# Mutating a nanobody against a fungal DRBM domain

A tryptophan, one residue from the end of the chain, was the most distinctive feature of the site studied here. It lay in a terminal loop of a DRBM domain-containing protein from Agaricomycetidae, and the site extended from that loop across a leucine-rich helix face and neighbouring strands.

Target sequence: MAVLQRKNRSDALSWNESTGGPGHAPIWTCKCKIEGEVKGVGTAAHKQDARNIAAEEALKALIDSGWS

Starting nanobody: QVKLQESGGGLVQPGGSLRLSCASSVPLSSILVSGWYRQAPGKQRELVAGILIVGVAQYADSVKGRFTISRDDAKNTVFLQMNSLTTEDTAVYYCNALLKGDPLNGGYWGQGTQVTVSS

Residues are numbered sequentially along each chain, not by an antibody scheme. All structures and binding effects were computed, and experiments might tell a different story.

In the starting model, the nanobody's CDR1 set L32 against target I34, and V33 against target L59, L62 and W67. CDR2 covered target L13 and the helix from A55 to K60, while CDR3 reached target R9, A12, E35 and W67. Framework residues L47 and W109 met target I63 and S68, respectively. Each round mutated the binder in the best design so far and was judged against that design. Only improvements were carried forward.

## Round 1: Q58F/G106V

Q58F/G106V was predicted to destabilize the complex severely. In CDR2, Q58 had rested against target L59 and K60, whereas G106 in CDR3 had no steady partner. The variant could not be placed reliably, so neither the aromatic ring nor the branched valine could be singled out as the cause.

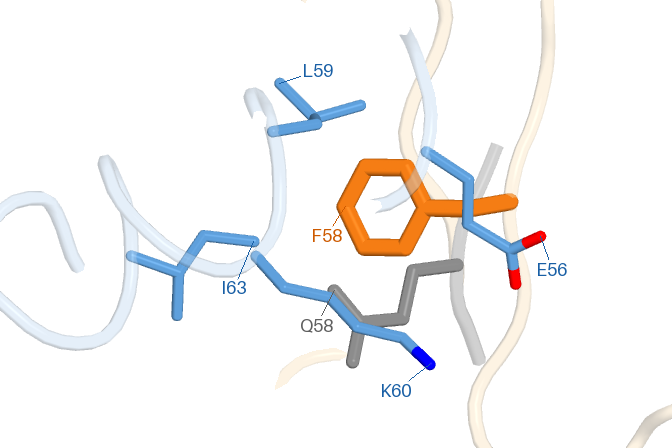
Q58F beside target E56, L59, K60 and I63, with the old side chain in gray, the new one in orange and target residues in blue. Each close-up shows one of several predicted models, with close polar atoms joined by dashes; only those that persist from model to model count as bonds in the text.

## Round 2: S30V/L32N

The CDR1 pair S30V/L32N was predicted to diminish binding. S30 had made no lasting contact, but L32 had leaned on target I34. A polar asparagine plausibly suited that hydrophobic neighbour less well, although no dependable pose emerged to support this reading.

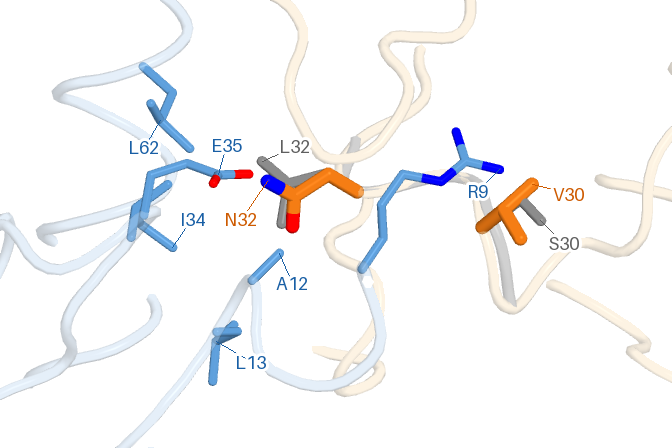
L32N and S30V overlaid on the earlier pose, near target R9, A12, L13, I34, E35 and L62.

## Round 3: V33Y/I53M

V33Y/I53M was predicted to be strongly deleterious. V33 had nestled among target L59, L62 and W67, and I53 had lain against target L13. Tyrosine may have been too large for the space that valine filled, but the variant's placement was uncertain and the methionine could also have contributed.

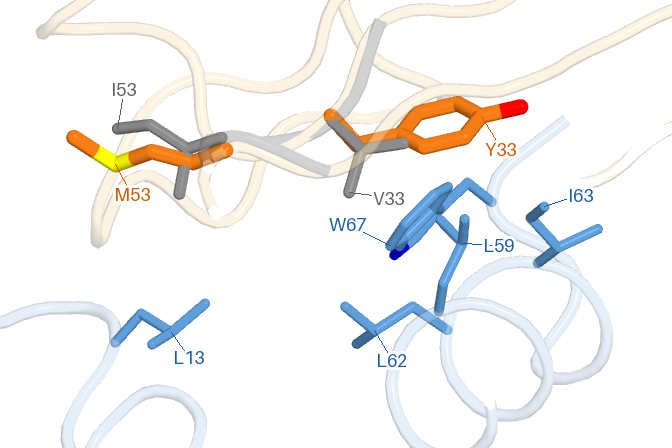
V33Y and I53M superposed on the earlier pose, with target L13, L59, L62, I63 and W67.

## Round 4: G50H/G106E

A large loss of binding was predicted for G50H/G106E. G50 in CDR2 had only grazed target L59, and G106 had no regular contact. With no reliable pose, one can only infer that a histidine crowded the helix face or that the glutamate disturbed CDR3.

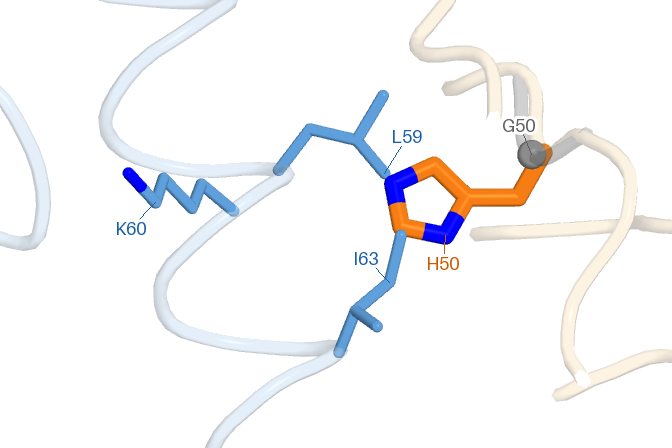
G50H laid onto the earlier pose, next to target L59, K60 and I63.

## Round 5: S30W/V33D/L52W

S30W/V33D/L52W was predicted to be very harmful, and the starting nanobody remained the best design so far. Although S30 had been free of steady contacts, V33 had occupied a hydrophobic patch and L52 had bridged target L13, A55 and L59. Burying a carboxylate at 33 or fitting an indole at 52 could each be costly, but no trustworthy complex was obtained.

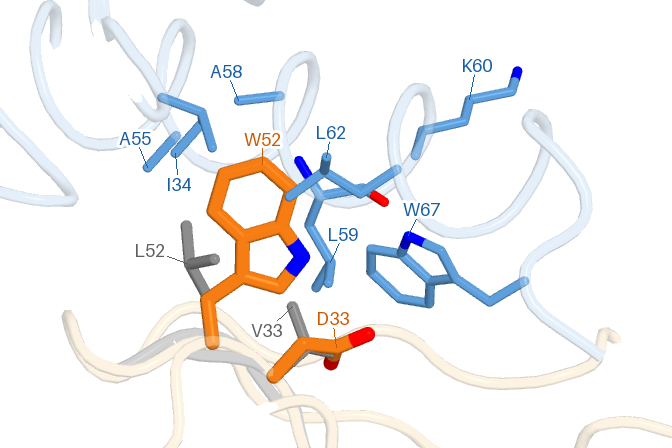
L52W and V33D overlaid on the earlier pose, among target I34, A55, A58, L59, K60, L62 and W67.

## Round 6: S34A/K100A

S34A/K100A was predicted to boost binding and was carried forward. Binder position 34 had no steady target contact before or after. K100 in CDR3 had hydrogen-bonded to the backbone of target R9 and rested on R9 and A12, whereas alanine merely brushed these two and target E35. The lost contacts did not explain the gain. Removing a positive charge beside an arginine may have helped, as may an internal effect of A34.

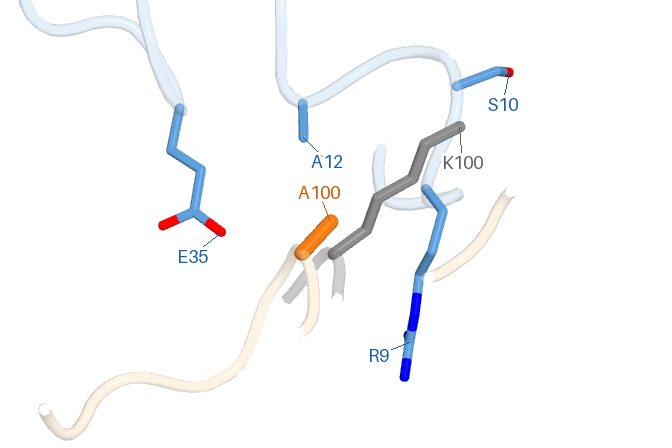
K100A with target R9, S10, A12 and E35.

## Round 7: L99P/G106S

L99P/G106S was predicted to be beneficial and became the best design so far. Position 99 stayed clear of the target. G106 had by now acquired a backbone hydrogen bond to target G66, which serine exchanged for a light touch on W67.

Nearby, binder G107 gained a backbone hydrogen bond to target W67, L98 settled against that tryptophan, and L104 reached target L62. Binder L32, V33 and Y37 lost contact with target L62, L59 and W67, respectively. CDR3 appeared to have been reseated, perhaps because proline and serine both allow less backbone freedom than the residues they replaced.

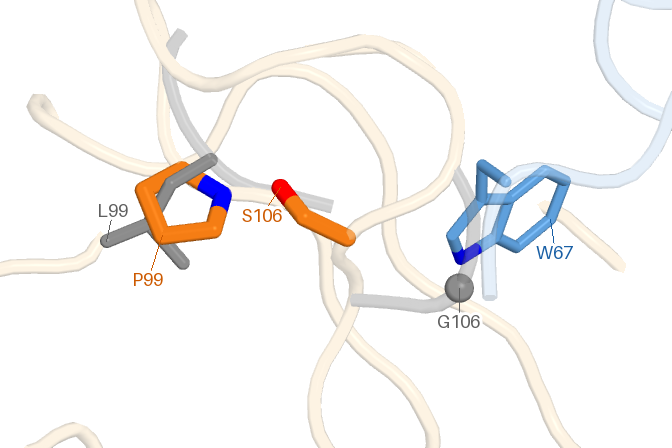
G106S and L99P near target W67, with the old binder laid onto the new pose.

## Round 8: Q58R/L104I/N105G

Q58R/L104I/N105G was predicted to stabilize the complex, and all three mutations were kept. Arginine gave up the glutamine's hydrogen bond to the backbone of target E56, but its long side chain lay across target L59, K60 and I63, despite sharing the charge of K60. I104 preserved the contact with target L62.

N105 had only skimmed the target's last residues, whereas G105 formed a main-chain hydrogen bond with W67, possibly helped by glycine's wider range of backbone angles. Binder Y37 also regained target W67, and L52 met target L59. The credit could not be divided among the mutations.

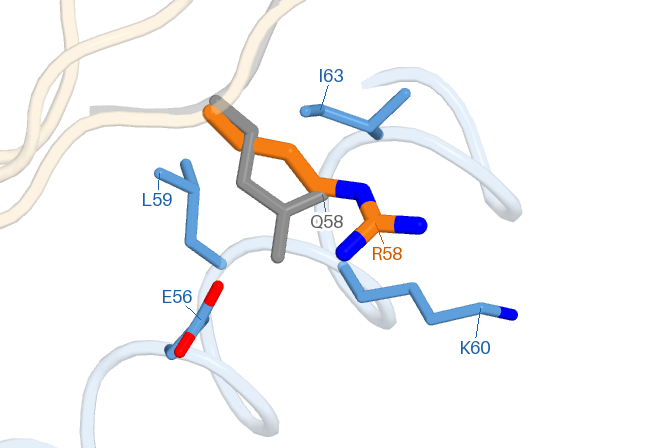
Q58R alongside target E56, L59, K60 and I63.

## Round 9: S30P/I104V

S30P/I104V was predicted to be helpful and was adopted as the best design so far. P30 came lightly against target Q5, where serine had had no steady partner. The smaller V104 left target L62 to rest on E35 and W67, with a backbone hydrogen bond to E35.

Binder N96 gained a backbone hydrogen bond to target W67. In exchange, binder G101 lost its bond to target E35, L32 left target I34, and Y37 left W67. A closer fit of CDR3 around the tryptophan may have outweighed these losses, although proline could also have steadied CDR1.

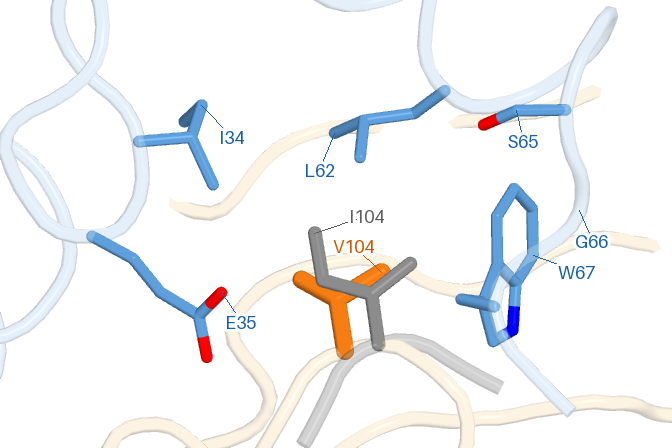
I104V among target I34, E35, L62, S65, G66 and W67.

## Round 10: V33M/G105V

V33M/G105V was predicted to diminish binding sharply. V33 had sat against target L62 and W67, and G105 had bonded to the W67 backbone. The variant had no convincing pose. A longer side chain at 33 or a less flexible backbone at 105 might have upset the fit around the tryptophan.

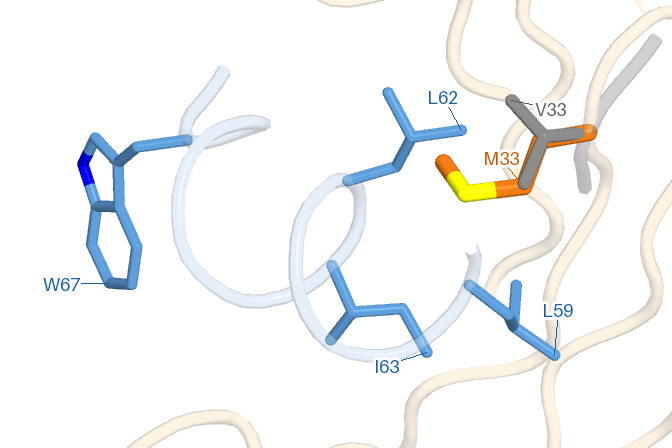
V33M beside target L59, L62, I63 and W67.

## Round 11: S29L/L98Y

For S29L/L98Y, the predicted effect was strongly destabilizing. Position 29 remained away from the target, and Y98 lay against target W67 as leucine had. However, binder V33 lost target L62, and N96 lost its backbone hydrogen bond to W67 and its hydrogen bond to target S68. The larger ring may have nudged the target's tail out of position.

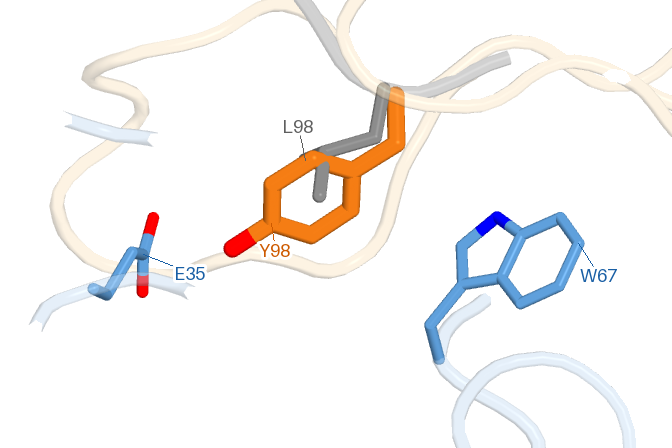
L98Y with target E35 and W67.

## Round 12: G35A/I53V/G107A

G35A/I53V/G107A was predicted to be highly deleterious. Binder A35 lost the glycine's faint contact with target W67, and V53 kept target L13 but no longer reached R9. A107 touched W67 without the backbone hydrogen bond that glycine had made.

Binder L32 recovered target I34, but R58 lost target I63, and N96 shed the same bonds as in round 11. Even small additions near the tryptophan may have been hard to accommodate, though the shorter residue at 53 could share the blame.

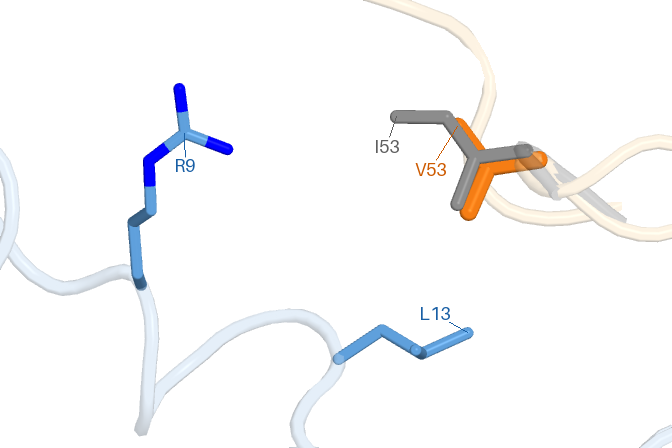
I53V next to target R9 and L13.

## Round 13: V33P/I51V

V33P/I51V was predicted to be markedly harmful. V33 had contacted target L62 and W67, while I51 had only grazed target L59. Proline lacks an amide hydrogen and could have distorted the end of CDR1, but without a credible pose this remained conjecture.

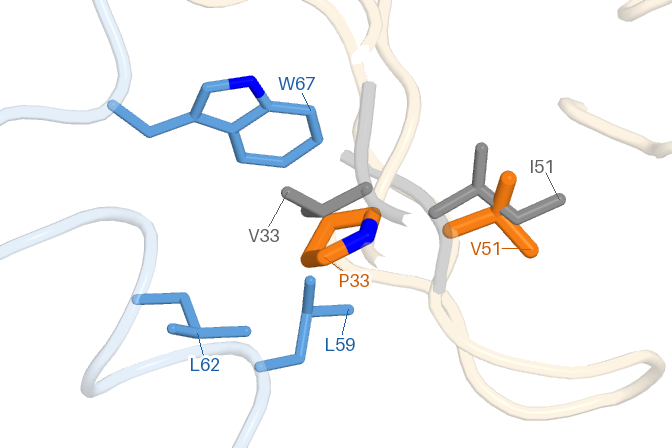
V33P and I51V near target L59, L62 and W67.

## Round 14: I53F/R58K

A steep fall in binding was predicted for I53F/R58K. F53 retained the isoleucine's contacts with target R9 and L13. K58 only brushed target L59 and I63, where arginine had lain firmly across those residues and K60, suggesting that positive charge alone was no substitute for arginine's shape.

Binder Y37 regained target W67 and G101 its bond to target E35. However, L98 left W67, and N96 again lost bonds to W67 and S68, so the disturbance extended well beyond CDR2.

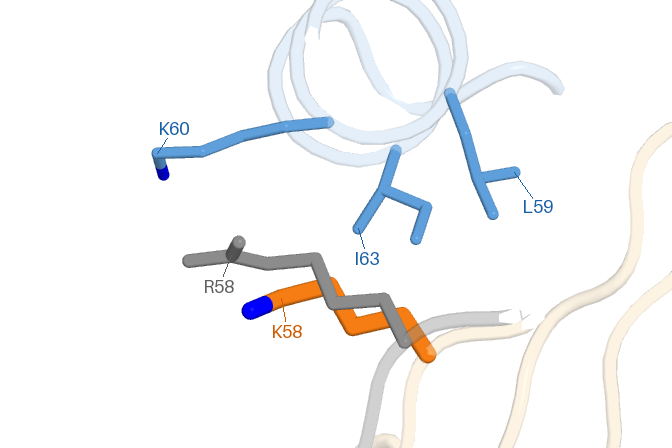
R58K against target L59, K60 and I63.

## Round 15: V33M/V54L

V33M/V54L was predicted to destabilize the complex greatly. Both valines had met hydrophobic partners, target L62 and W67 for V33 and target L13 for V54, and their longer replacements yielded no reliable pose. The parallel with round 10 cast suspicion on M33, although it was never tested alone.

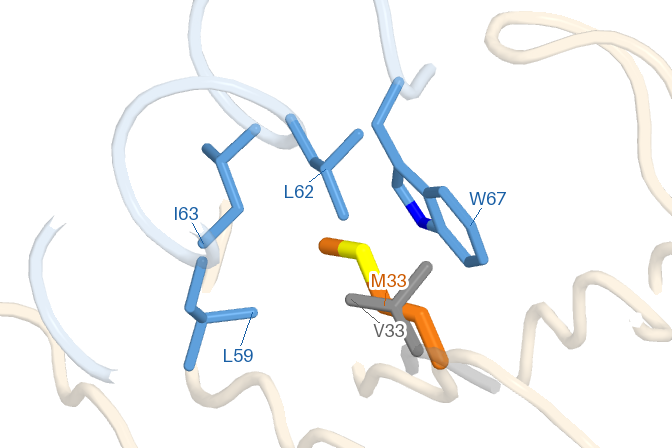
V33M with target L59, L62, I63 and W67.

## Round 16: L32G/G50S/R58S

L32G/G50S/R58S was predicted to weaken binding severely. In the best design so far, L32 rested on target A12 and L13, G50 skimmed target L59 and I63, and R58 spanned the helix face. The variant could not be positioned with confidence, plausibly because it lost two substantial side chains and gained a hydroxyl beside hydrophobic residues.

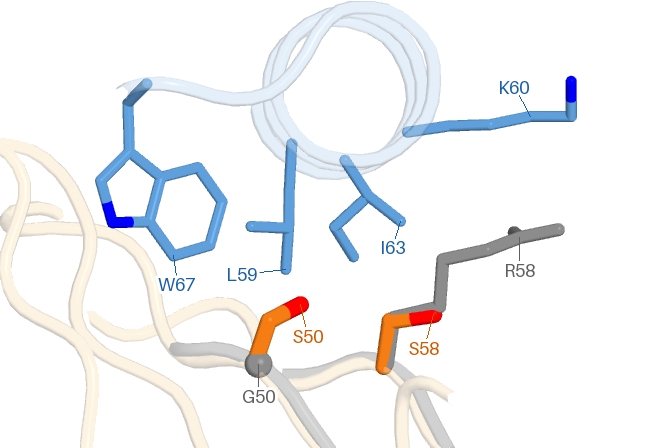
R58S and G50S superposed on the earlier pose, with target L59, K60, I63 and W67.

## Round 17: L52Y/A97I

L52Y/A97I was predicted to be very deleterious. L52 had fitted against target L13 and A55, and A97 had made only slight contact with target W67. As with tryptophan in round 5, an aromatic residue at 52 came with an unresolved pose. This suggested limited room there, though the extra bulk at 97 offered another explanation.

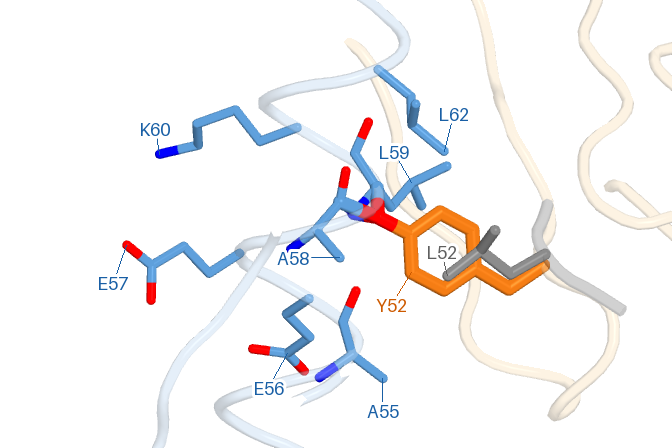
L52Y laid onto the earlier pose, beside target A55, E56, E57, A58, L59, K60 and L62.

## Round 18: V104M/S106T/G107S

V104M/S106T/G107S was predicted to do substantial harm to binding. M104 lost the valine's hold on target E35 and W67, and T106 lost the backbone hydrogen bond that S106 had by then formed with W67. S107 touched the tryptophan but no longer bonded to its main chain.

Binder G105 also lost its bond to W67, and N96 lost bonds to W67 and S68. A new salt bridge from binder D73 to target R9, which also brought binder R71 near that like charge, evidently did not compensate. The enlarged residues had probably pulled CDR3 out of register with the tail.

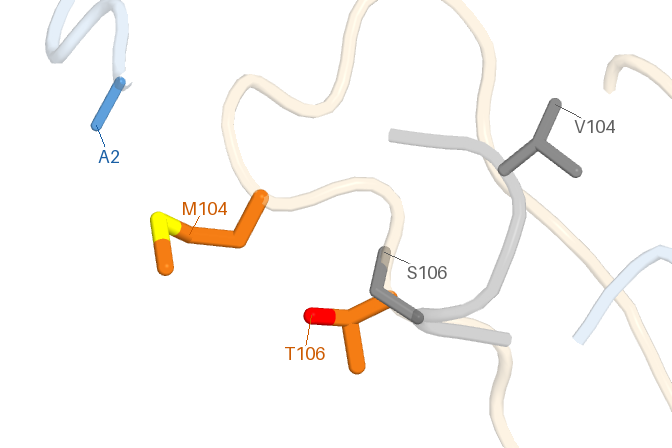
V104M and S106T with target A2, the old binder laid onto the new pose.

## Round 19: V33I/G101T

V33I/G101T was predicted to diminish binding considerably. I33 kept target L62 and W67 and added L59, while T101 lost the glycine's slight contact with target A12. Binder Y37 and P103 gained contacts with target W67 and E35, respectively. Yet L32 left target L13, and N96 once more lost bonds to W67 and S68. Either mutation may have shifted the loops enough to outweigh the added packing.

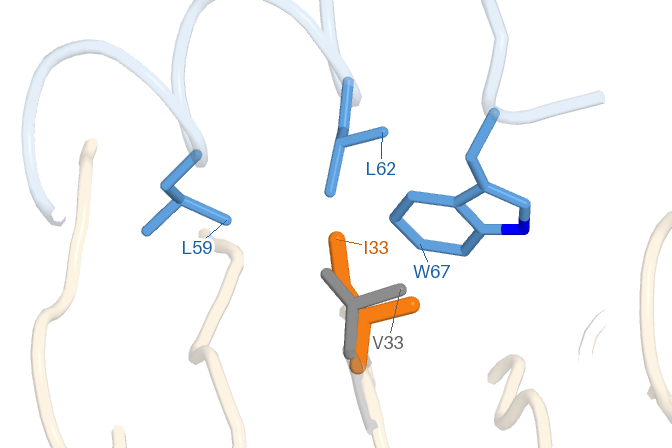
V33I among target L59, L62 and W67.

## The resulting design

The best design overall came from round 9. It carried S30P/S34A/Q58R/L99P/K100A/L104V/N105G/G106S, had a confidently modelled interface, and was predicted to bind far better than the starting nanobody.

Final nanobody: QVKLQESGGGLVQPGGSLRLSCASSVPLSPILVAGWYRQAPGKQRELVAGILIVGVARYADSVKGRFTISRDDAKNTVFLQMNSLTTEDTAVYYCNALPAGDPVGSGYWGQGTQVTVSS

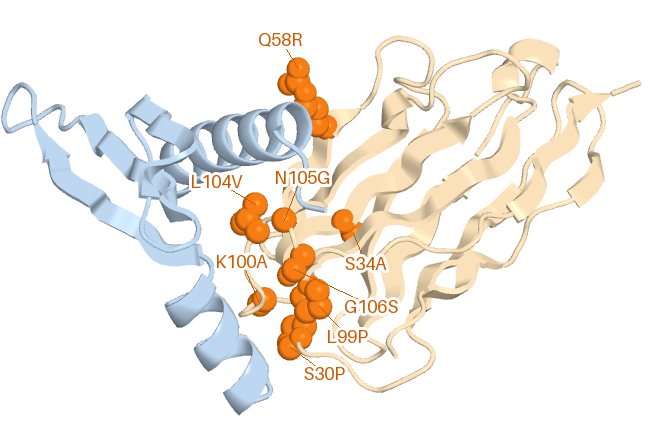
The final complex, with the target in pale blue, the binder in pale orange and side chains that differ from the start as orange spheres.

## What the target asks of a binder

Because mutations always came in groups, preferences at single positions are inferences. Above all, the predictions favored a close fit around target W67. Binder V33, L98 and V104 supplied aliphatic packing, and the small residues G105, S106 and G107 presented their backbones for hydrogen bonding. V104 also held target E35, while N96 and W109 bonded to target S68. Every variant after round 9 that could be posed lost N96's bond to S68 and its backbone bond to W67, and all were predicted to be much worse.

Elsewhere, the predictions favored moderately sized hydrophobic side chains: binder L32, L52, I53 and V54 around target L13, V56 on target A55 and E56, and L47 on target I63. Arginine at 58 suited the helix face formed by target L59, K60 and I63. Prolines at binder positions 30 and 99 and alanines at 34 and 100 were compatible with improvement despite making little or no contact.

The predictions argued against replacing binder V33, placing aromatic rings at 52 or 98, making 32 polar or tiny, adding side chains at 50, and enlarging residues 104 to 107. New contacts elsewhere did not pay for a loosened hold on the target's tail.